Client: My target is glutaredoxin from Actinomycetota: MLDPDRYDQQAIEIVFVTSPRCHFCRDASELLEDLGDPYALNVREVALESVEGVAIASRFRVPFPPVLLIDGNYFGHGRISRRKLTKALDAIVGAEVAK

My starting nanobody, numbered sequentially along the chain, is: QVQLVESGGGSVQAGGSLRLSCAASGRTFSIYDMAWFRQAPGKERENVAVINVRDGSAYYAESVKGRFTISRDNAKNTVYLQMNSLKPEDTAVYYCAADVYYDDGDDDDDNLAYWGQGTQVTVSS

Predicted structure:
């Protein structure tokens, strides 16, 4: 039961709000790609200028891309820390295992 | 900590102009972007304009393109919103926001969004 398999884990839903003028979006995109190996991530990219992107920025009051949501919850924006994101993902995986 | 001080709101006739200012203080931080939002009665708060304070590039909501101009004075950590050709539908509380990074060396720190208290703009027909 403690031997995680990507098929046995539910994918973690990532919403990744970006724009063309975004200073940090390339770094965040590379980070998400890297983390796709150790974690089962379902990453959906949303343009900030789209109807959905505007709604996300308004709801969380953060219009500064990239904006990252994990399972529908605001995680962070701008410069995304690998260490902090990994810790959040580990907490999600740990909670799933403990059930 | 960052404090945002807005000014320049008021009442104006349709077709008129106003200039809003937002000054950031606190001086232990770096700002990447500043933005203006507005909220009309009964509506959700919406983005109006964003400026990258490092390179001056700007983004505008479609409803204000060609009428509003966001600009910066980096020496004063201040941004402006020049609002021309005002319409009654521009009536709202206008809020300034700043995307701030603290340079304290802690890699757990996120960028933080700070908000001003808002300034009322009223456009009468």
């Amino acid at each position: 039961m403690l031997d995680p398999d990507r098929y046995d884990q539910q994918a973690i839903e990532i919403v990744f709000v970006t724009s063309p003028r975004c200073h940090f979006c390339r770094d965040a995109s590379e980070l998400l790609e890297d983390l796709g190996d150790p974690y089962a991530l379902n990453v959906r990219e949303v343009a900030l200028e789209s109807v959905e992107g505007v709604a996300i920025a308004s709801r969380f009051r953060v219009p500064f891309p990239p904006v990252l949501l994990i399972d529908g919850n605001y995680f962070g924006h701008g410069r995304i820390s690998r260490r902090k994101l990994t810790k959040a993902l580990d907490a999600i995986v740990g909670a799933e295992v403990a059930k | 900590q960052v404090q945002l001080v807005e000014s320049g709101g008021g009442s104006v006739q349709a077709g008129g102009s106003l200039r809003l200012s937002c000054a950031a203080s606190g001086r232990t931080f770096s700002i990447y972007d500043m933005a203006w939002f507005r909220q009309a009665p009964g509506k959700e708060r919406e983005n109006v304009a964003v400026i990258n304070v490092r390179d001056g590039s700007a983004y505008y909501a479609e409803s204000v393109k060609g009428r509003f101009t966001i600009s910066r004075d980096n020496a004063k950590n201040t941004v402006y919103l020049q609002m021309n050709s005002l319409k009654p539908e521009d009536t709202a509380v206008y809020y300034c926001a700043a995307d701030v990074y603290y340079d304290d060396g802690d890699d757990d720190d996120d960028n933080l969004a700070y908000w001003g208290q808002g300034t009322q703009v009223t456009v009468s027909s």

Consultant: Every structure and outcome here is a computational prediction, judged at the binding interface rather than measured.

Client: Binder Y59 rests against target R21 and E49, and binder Y101 against target R79. Does the Y59T/Y101L mutant bind less or more avidly than the starting design, our reference?

Consultant: Far less avidly, by prediction, and it has no dependable bound pose. Losing broad aromatic surfaces may cost packing against those long target side chains, but this pair cannot show which change matters.

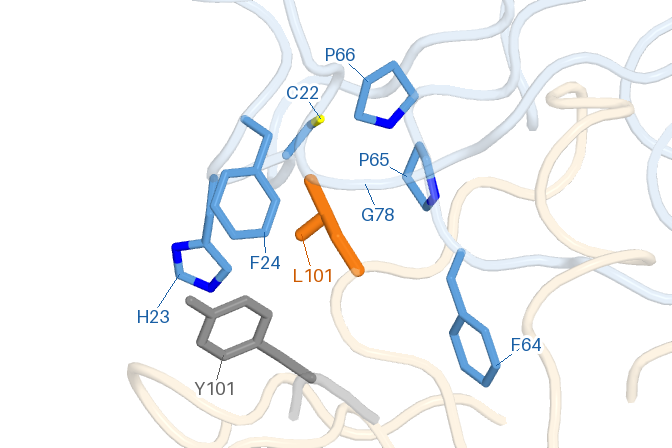
Y101L is overlaid on the reference pose near target F24, F64 and G78, with the old side chain gray, the new one orange and target residues blue. Throughout, dashed lines are the polar contacts of just the one model drawn; the text goes by what most predictions agree on, which may be fewer bonds.

Client: Binder A97 touches target F64. Is the interaction likely to be reinforced by A97K?

Consultant: No, it is predicted to be severely undermined. The binder cannot be placed with confidence. A long, charged lysine probably fits poorly where a methyl group meets a hydrophobic ring.

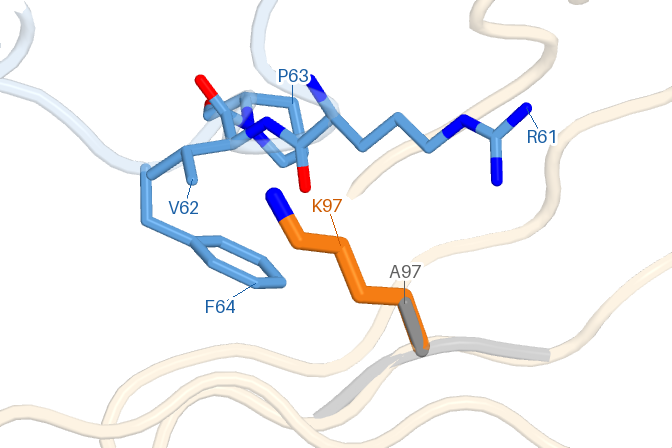
A97K is overlaid on the reference pose beside target P63 and F64.

Client: Binder D33 lies against target F64. Would D33I/Y59I/Y101M, which also replaces the tyrosines touching target R21, E49 and R79, be a step backward?

Consultant: Yes, predicted binding worsens. The pose is uncertain, so contacts cannot explain why. Simply making all three positions aliphatic does not appear to suit this surface.

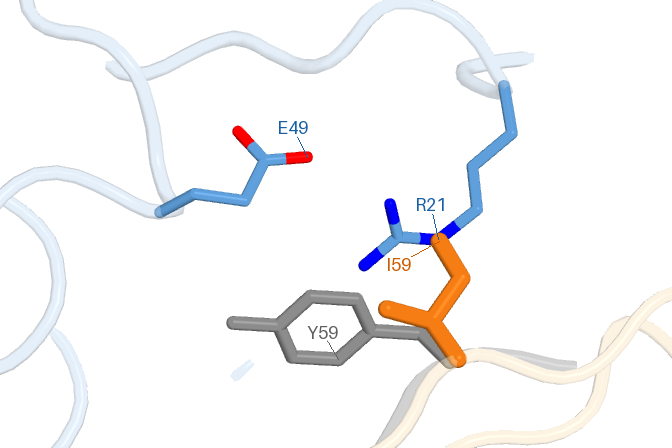
Y59I is overlaid on the reference pose near target R21 and E49.

Client: Binder N52 hydrogen-bonds to target H23, while binder D99 touches target F64 and hydrogen-bonds to H77. Would ordering N52D/D99Y give me a better binder?

Consultant: No, a worse one is expected, with no reliable docking arrangement. Tyrosine may crowd the aspartate's site, though the new charge at binder position 52 could also contribute.

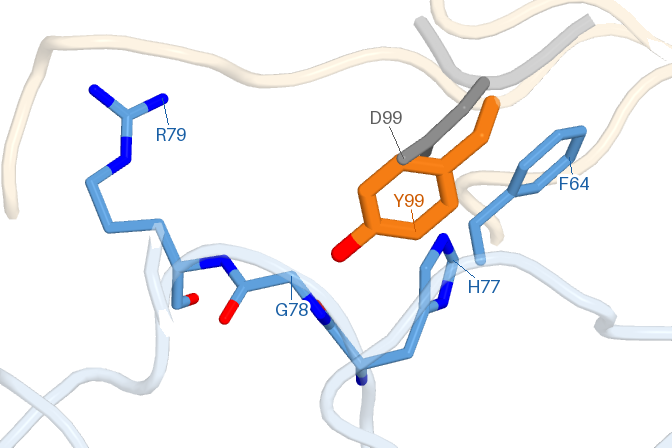
D99Y is overlaid on the reference pose near target F64, H77 and R79.

Client: N52T/A97V alters the binder's hydrogen-bond partner for target H23 and an alanine against target F64. Does it bind less or more avidly?

Consultant: Less avidly, the prediction says, and its placement is doubtful. Both new side chains branch close to the backbone and may fit awkwardly, but their effects cannot be separated.

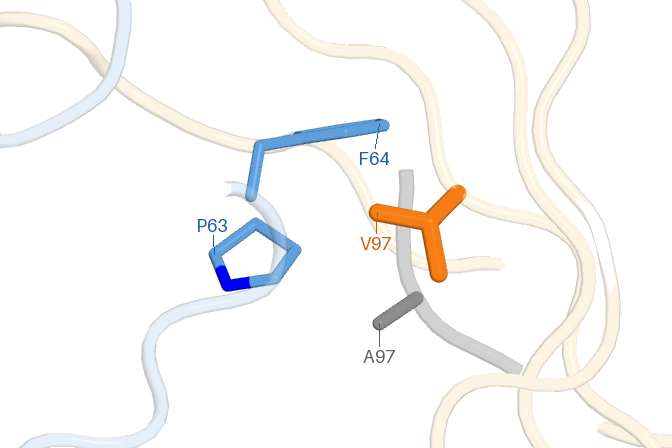
A97V appears beside target P63 and F64.

Client: Is the interaction likely to be reinforced by D99G, at the aspartate that meets target F64 and H77?

Consultant: No, it is likely to be greatly undermined, and no convincing complex is predicted. Glycine offers no side chain for packing or hydrogen bonding, and it may also loosen the binder's CDR3 loop.

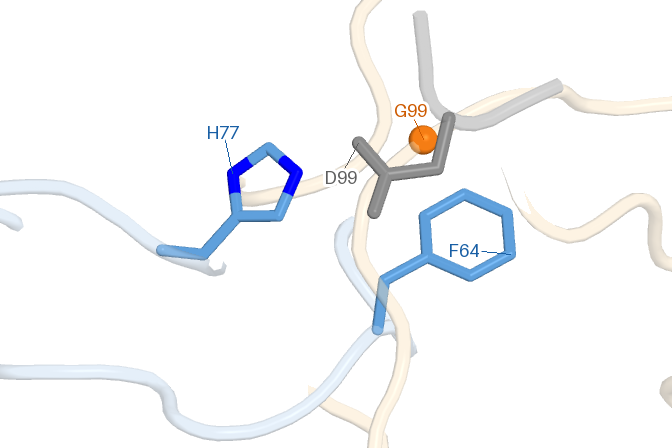
D99G is overlaid on the reference pose by target F64 and H77.

Client: Binder A113, in CDR3, also touches target F64. Would A113V be a step backward?

Consultant: No, a predicted step forward, and this mutant becomes the reference. Valine still meets target F64, and its extra methyl groups probably fill the space better. Elsewhere, binder R54 replaces N52 in hydrogen-bonding to target H23, while binder R45 and D108 gain packing against target R61 and K84, respectively.

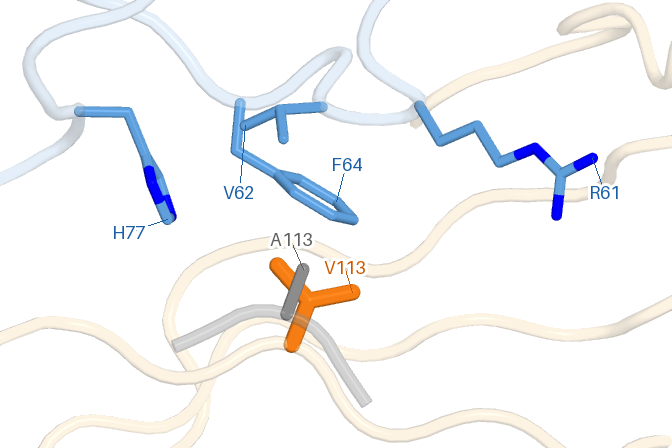
A113V appears among target R61, V62, F64 and H77.

Client: Binder A35 touches target F64, binder D99 meets F64 and H77, and binder D107 only grazes target R79 and S81. Would ordering A35V/D99N/D107Q give me a better binder?

Consultant: No, a much worse one by prediction, without a trustworthy pose. Valine might crowd the target ring, or the loss of negative charge might matter, even though asparagine keeps aspartate's shape.

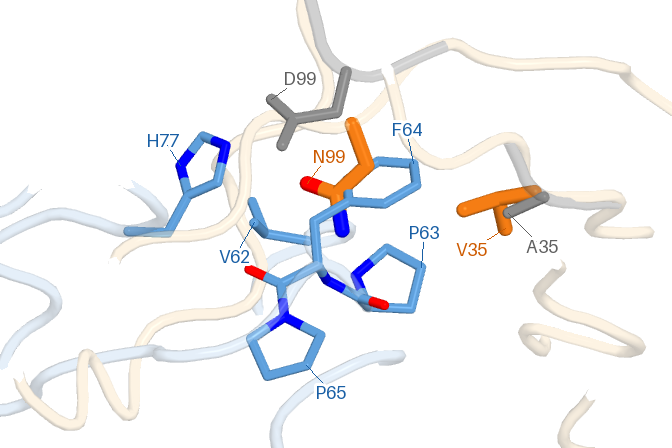
D99N and A35V are overlaid on the reference pose around target P63, F64 and H77.

Client: Binder N111 lies against target H77 and hydrogen-bonds to the R79 backbone. Does D33Y/D99H/N111G, which also replaces both aspartates touching target F64, bind less or more avidly?

Consultant: Less avidly in the model. Binder Y33 reaches target F64 and P65, and binder H99 keeps the F64 contact and H77 hydrogen bond, but G111 makes no lasting contact. Losing the asparagine may outweigh the added packing, although histidine could carry its own cost.

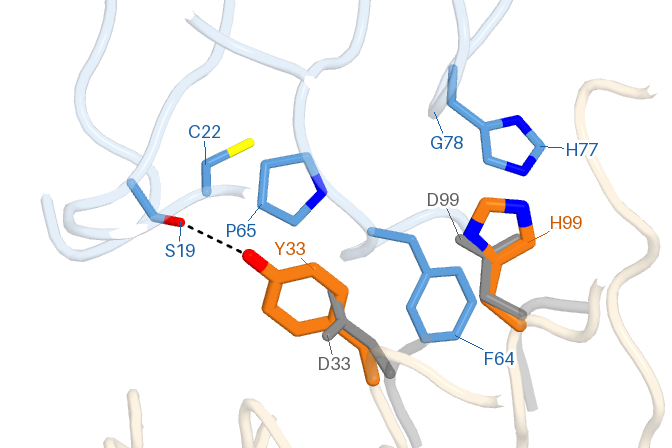
D99H and D33Y appear with target F64, P65 and H77.

Client: Is the interaction likely to be reinforced by D99Y alone, where the aspartate contacts target F64 and H77?

Consultant: No, the prediction has it badly undermined, with the binding geometry unresolved. Since glycine also fares poorly here, the site seems to need a compact polar side chain, perhaps specifically a carboxylate.

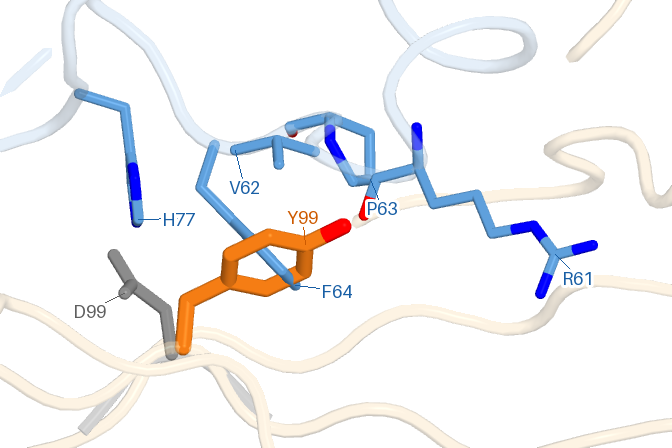
D99Y is overlaid on the reference pose near target V62, F64 and H77.

Client: Binder Y32 touches target H23 and F24, binder D33 touches F64, and binder D110 forms a salt bridge with target K84. Would Y32F/D33Y/D110S be a step backward?

Consultant: No, a large step forward in predicted binding, making this the reference. Binder F32 keeps its contacts, Y33 spans target F64 and P65, and S110 gives up the salt bridge. Binder D55 gains one with target R21, while binder N47 and Y101 pick up target S58 and F24, respectively. An aromatic ring plausibly suits the nonpolar F64 and P65 better than aspartate, but the three changes share the credit.

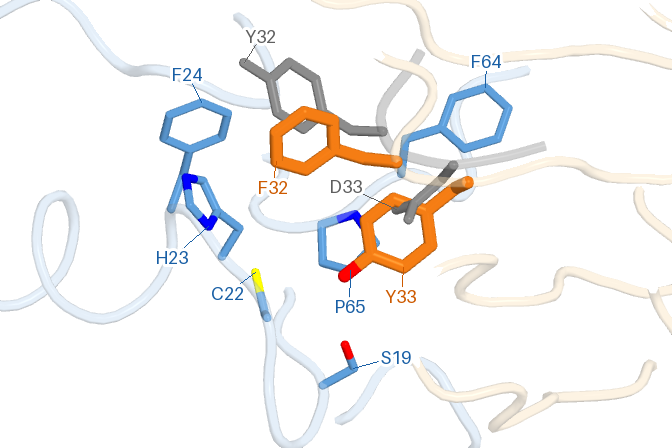
D33Y and Y32F appear with target H23, F24, F64 and P65.

Client: In CDR2, binder D55 has that salt bridge to target R21, which binder S57 only brushes. Would ordering D55Y/S57D give me a better binder?

Consultant: Yes, a better one is predicted, and it becomes the reference. Binder D57 takes over the salt bridge while Y55 lies against the arginine, so the pair probably helps by engaging both its charge and its broad surface. Hydrogen bonds also appear from binder Y33 to target S19 and from binder N52 to the target R21 backbone.

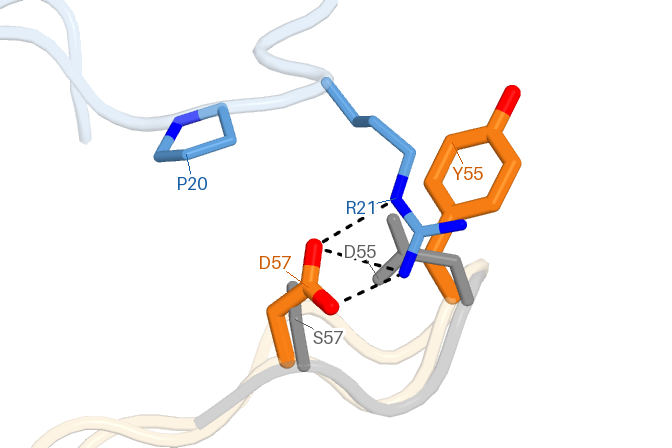
D55Y and S57D appear beside target P20 and R21.

Client: Binder Y59 now rests on target S19, L48 and E49. Does Y59T bind less or more avidly?

Consultant: About equally avidly, as computed, so the reference keeps Y59. Threonine still touches target L48 and E49, though binder Y33 loses its hydrogen bond to target S19. The ring seems dispensable, which casts suspicion on Y101L in the first mutant, albeit in a different background.

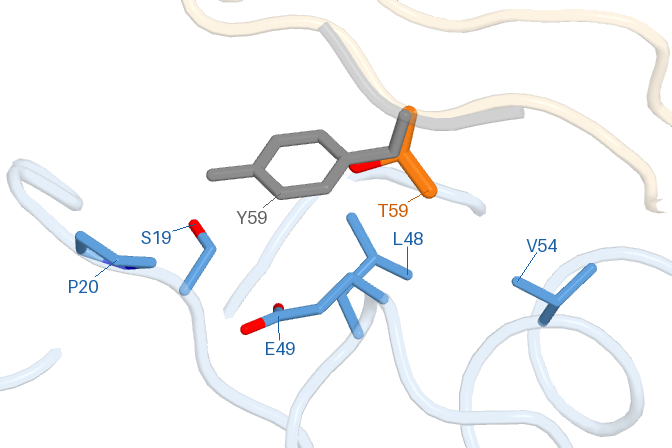
Y59T appears near target S19, L48 and E49.

Client: Binder Y33 contacts target S19, F64 and P65. Is the interaction likely to be reinforced by Y33K/Y59E/D99T, which also changes partners of target E49 and H77?

Consultant: No, it is expected to be heavily undermined, and no clear pose emerges. Lysine on a nonpolar patch, glutamate near the negative target E49 and loss of binder D99 are all plausible causes.

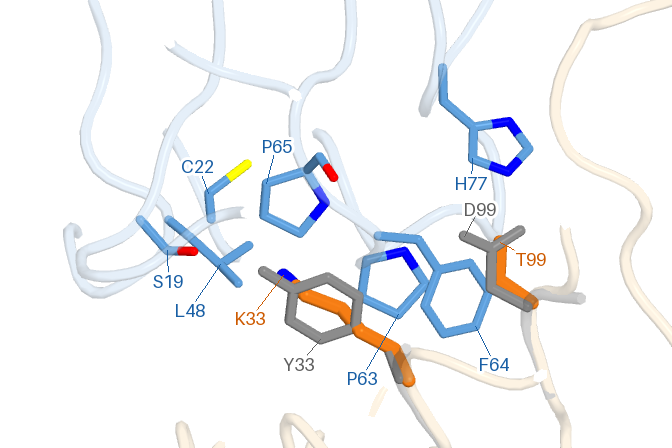
Y33K and D99T are overlaid on the reference pose near target F64, P65 and H77.

Client: Binder D57 pairs with target R21, and binder D99 meets target F64 and H77. Would D57T/D99F be a step backward?

Consultant: Yes, modelled binding worsens sharply, leaving the binder's position uncertain. Threonine cannot make the salt bridge, and phenylalanine's side chain cannot make the hydrogen bond, so either may be responsible.

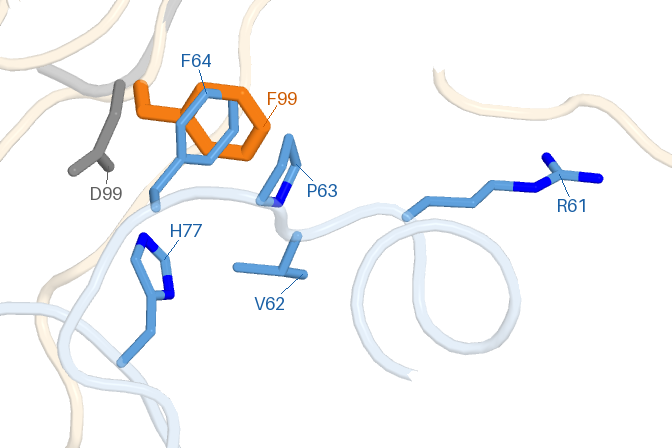
D99F is overlaid on the reference pose beside target F64 and H77.

Client: Binder N52 and N111 hydrogen-bond to the target backbone at R21 and R79, respectively, and N111 also touches target H77 and G78. Would ordering N52G/N111R give me a better binder?

Consultant: No, the prediction is a far worse one. Binder G52 loses steady contact, while R111 lies against target H77 and bonds to its backbone instead. The salt bridge from binder D57 to target R21 disappears, and binder D109 switches from target R79 to K84. The asparagines may hold their loops in register.

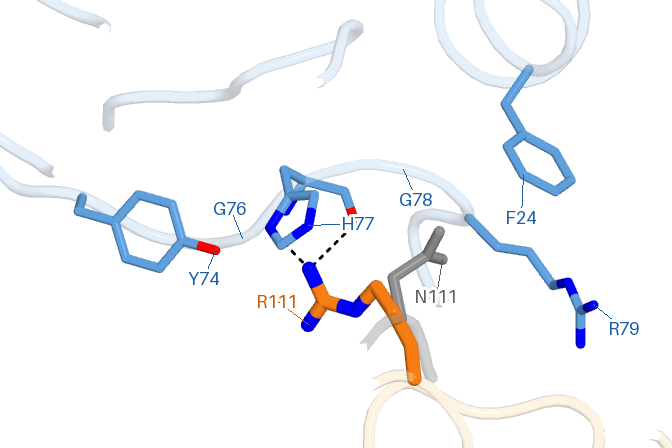
N111R appears beside target H77, G78 and R79.

Client: Binder Y33 meets target S19, F64 and P65, while binder D57 and D108 form salt bridges with target R21 and R83. Does Y33K/D57E/D108E bind less or more avidly?

Consultant: Much less avidly, by prediction. Both glutamates keep their salt bridges, but binder K33 retains only target F64, and binder E108 no longer touches target K84. Binder N52 and Y55 also lose contacts with target R21. The missing ring is a likely cause, though the longer acids may shift the loops.

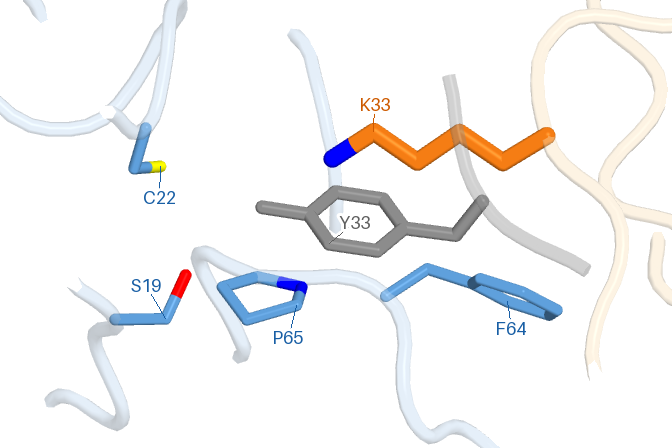
Y33K appears with target S19, F64 and P65.

Client: Binder Y33 and A35 both touch target F64, and binder Y59 touches target S19, L48 and E49. Is the interaction likely to be reinforced by Y33F/A35I/Y59H?

Consultant: No, it is predicted to be strongly undermined, with no credible pose. Crowding at binder position 35 would fit the earlier mutant containing A35V, but neither mutant isolates that position.

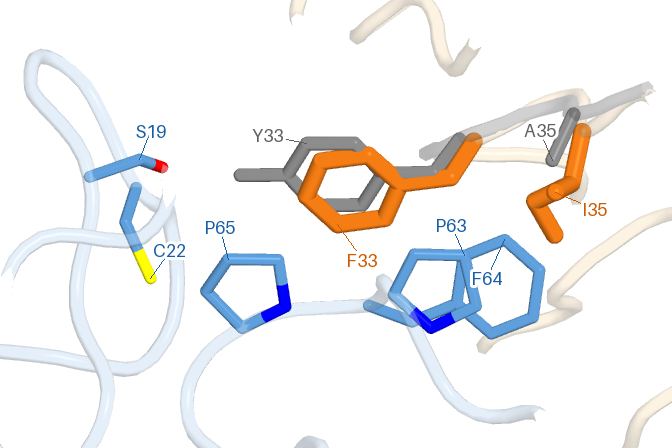
Y33F and A35I are overlaid on the reference pose near target P63, F64 and P65.

Client: Would Y33F alone be a step backward, at the tyrosine that hydrogen-bonds to target S19 and covers F64 and P65?

Consultant: No, the prediction is more like standing still, and the reference stays. Phenylalanine preserves the packing without the hydrogen bond, and binder D109 loses its salt bridge to target R79. The ring apparently matters more than the hydroxyl, which points to A35I or Y59H in the previous mutant.

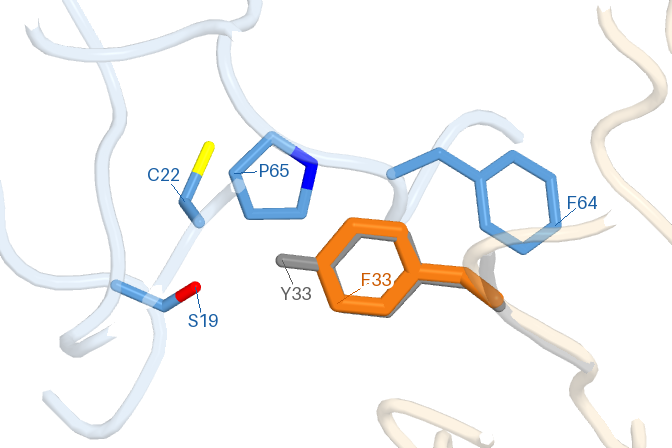
Y33F appears beside target S19, F64 and P65.

Client: Which design comes out best overall?

Consultant: The one carrying Y32F/D33Y/D55Y/S57D/D110S/A113V, predicted to bind far better than the start: QVQLVESGGGSVQAGGSLRLSCAASGRTFSIFYMAWFRQAPGKERENVAVINVRYGDAYYAESVKGRFTISRDNAKNTVYLQMNSLKPEDTAVYYCAADVYYDDGDDDDSNLVYWGQGTQVTVSS

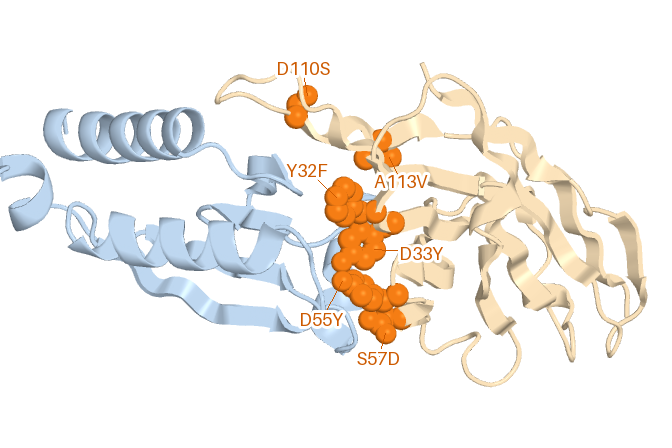
The whole final complex shows the target in pale blue and the binder in pale orange, with side chains that differ from the start as orange spheres.

Client: What does this target want from a binder?

Consultant: The predictions favor a close fit around target F64: an aromatic ring at binder position 33 that also reaches target P65, valine at 113, and small alanines at 35 and 97. They favor aspartate at binder 99, hydrogen-bonded to target H77, since every mutant replacing it fares worse.

Around that core, they favor binder Y55 and D57 together against target R21, asparagines at 52 and 111 bonding to the target backbone, and aromatic rings at 32 and 101 beside target F24, although this evidence comes from combined changes. Binder aspartates 107 to 109 complement target R79 and R83.

The hydroxyl of binder Y33, the ring of Y59 and the charge of D110 each look dispensable. The predictions argue against lysine beside target F64, extra bulk at binder 35 or 97, and glycine in place of the hydrogen-bonding side chains at 52, 99 and 111.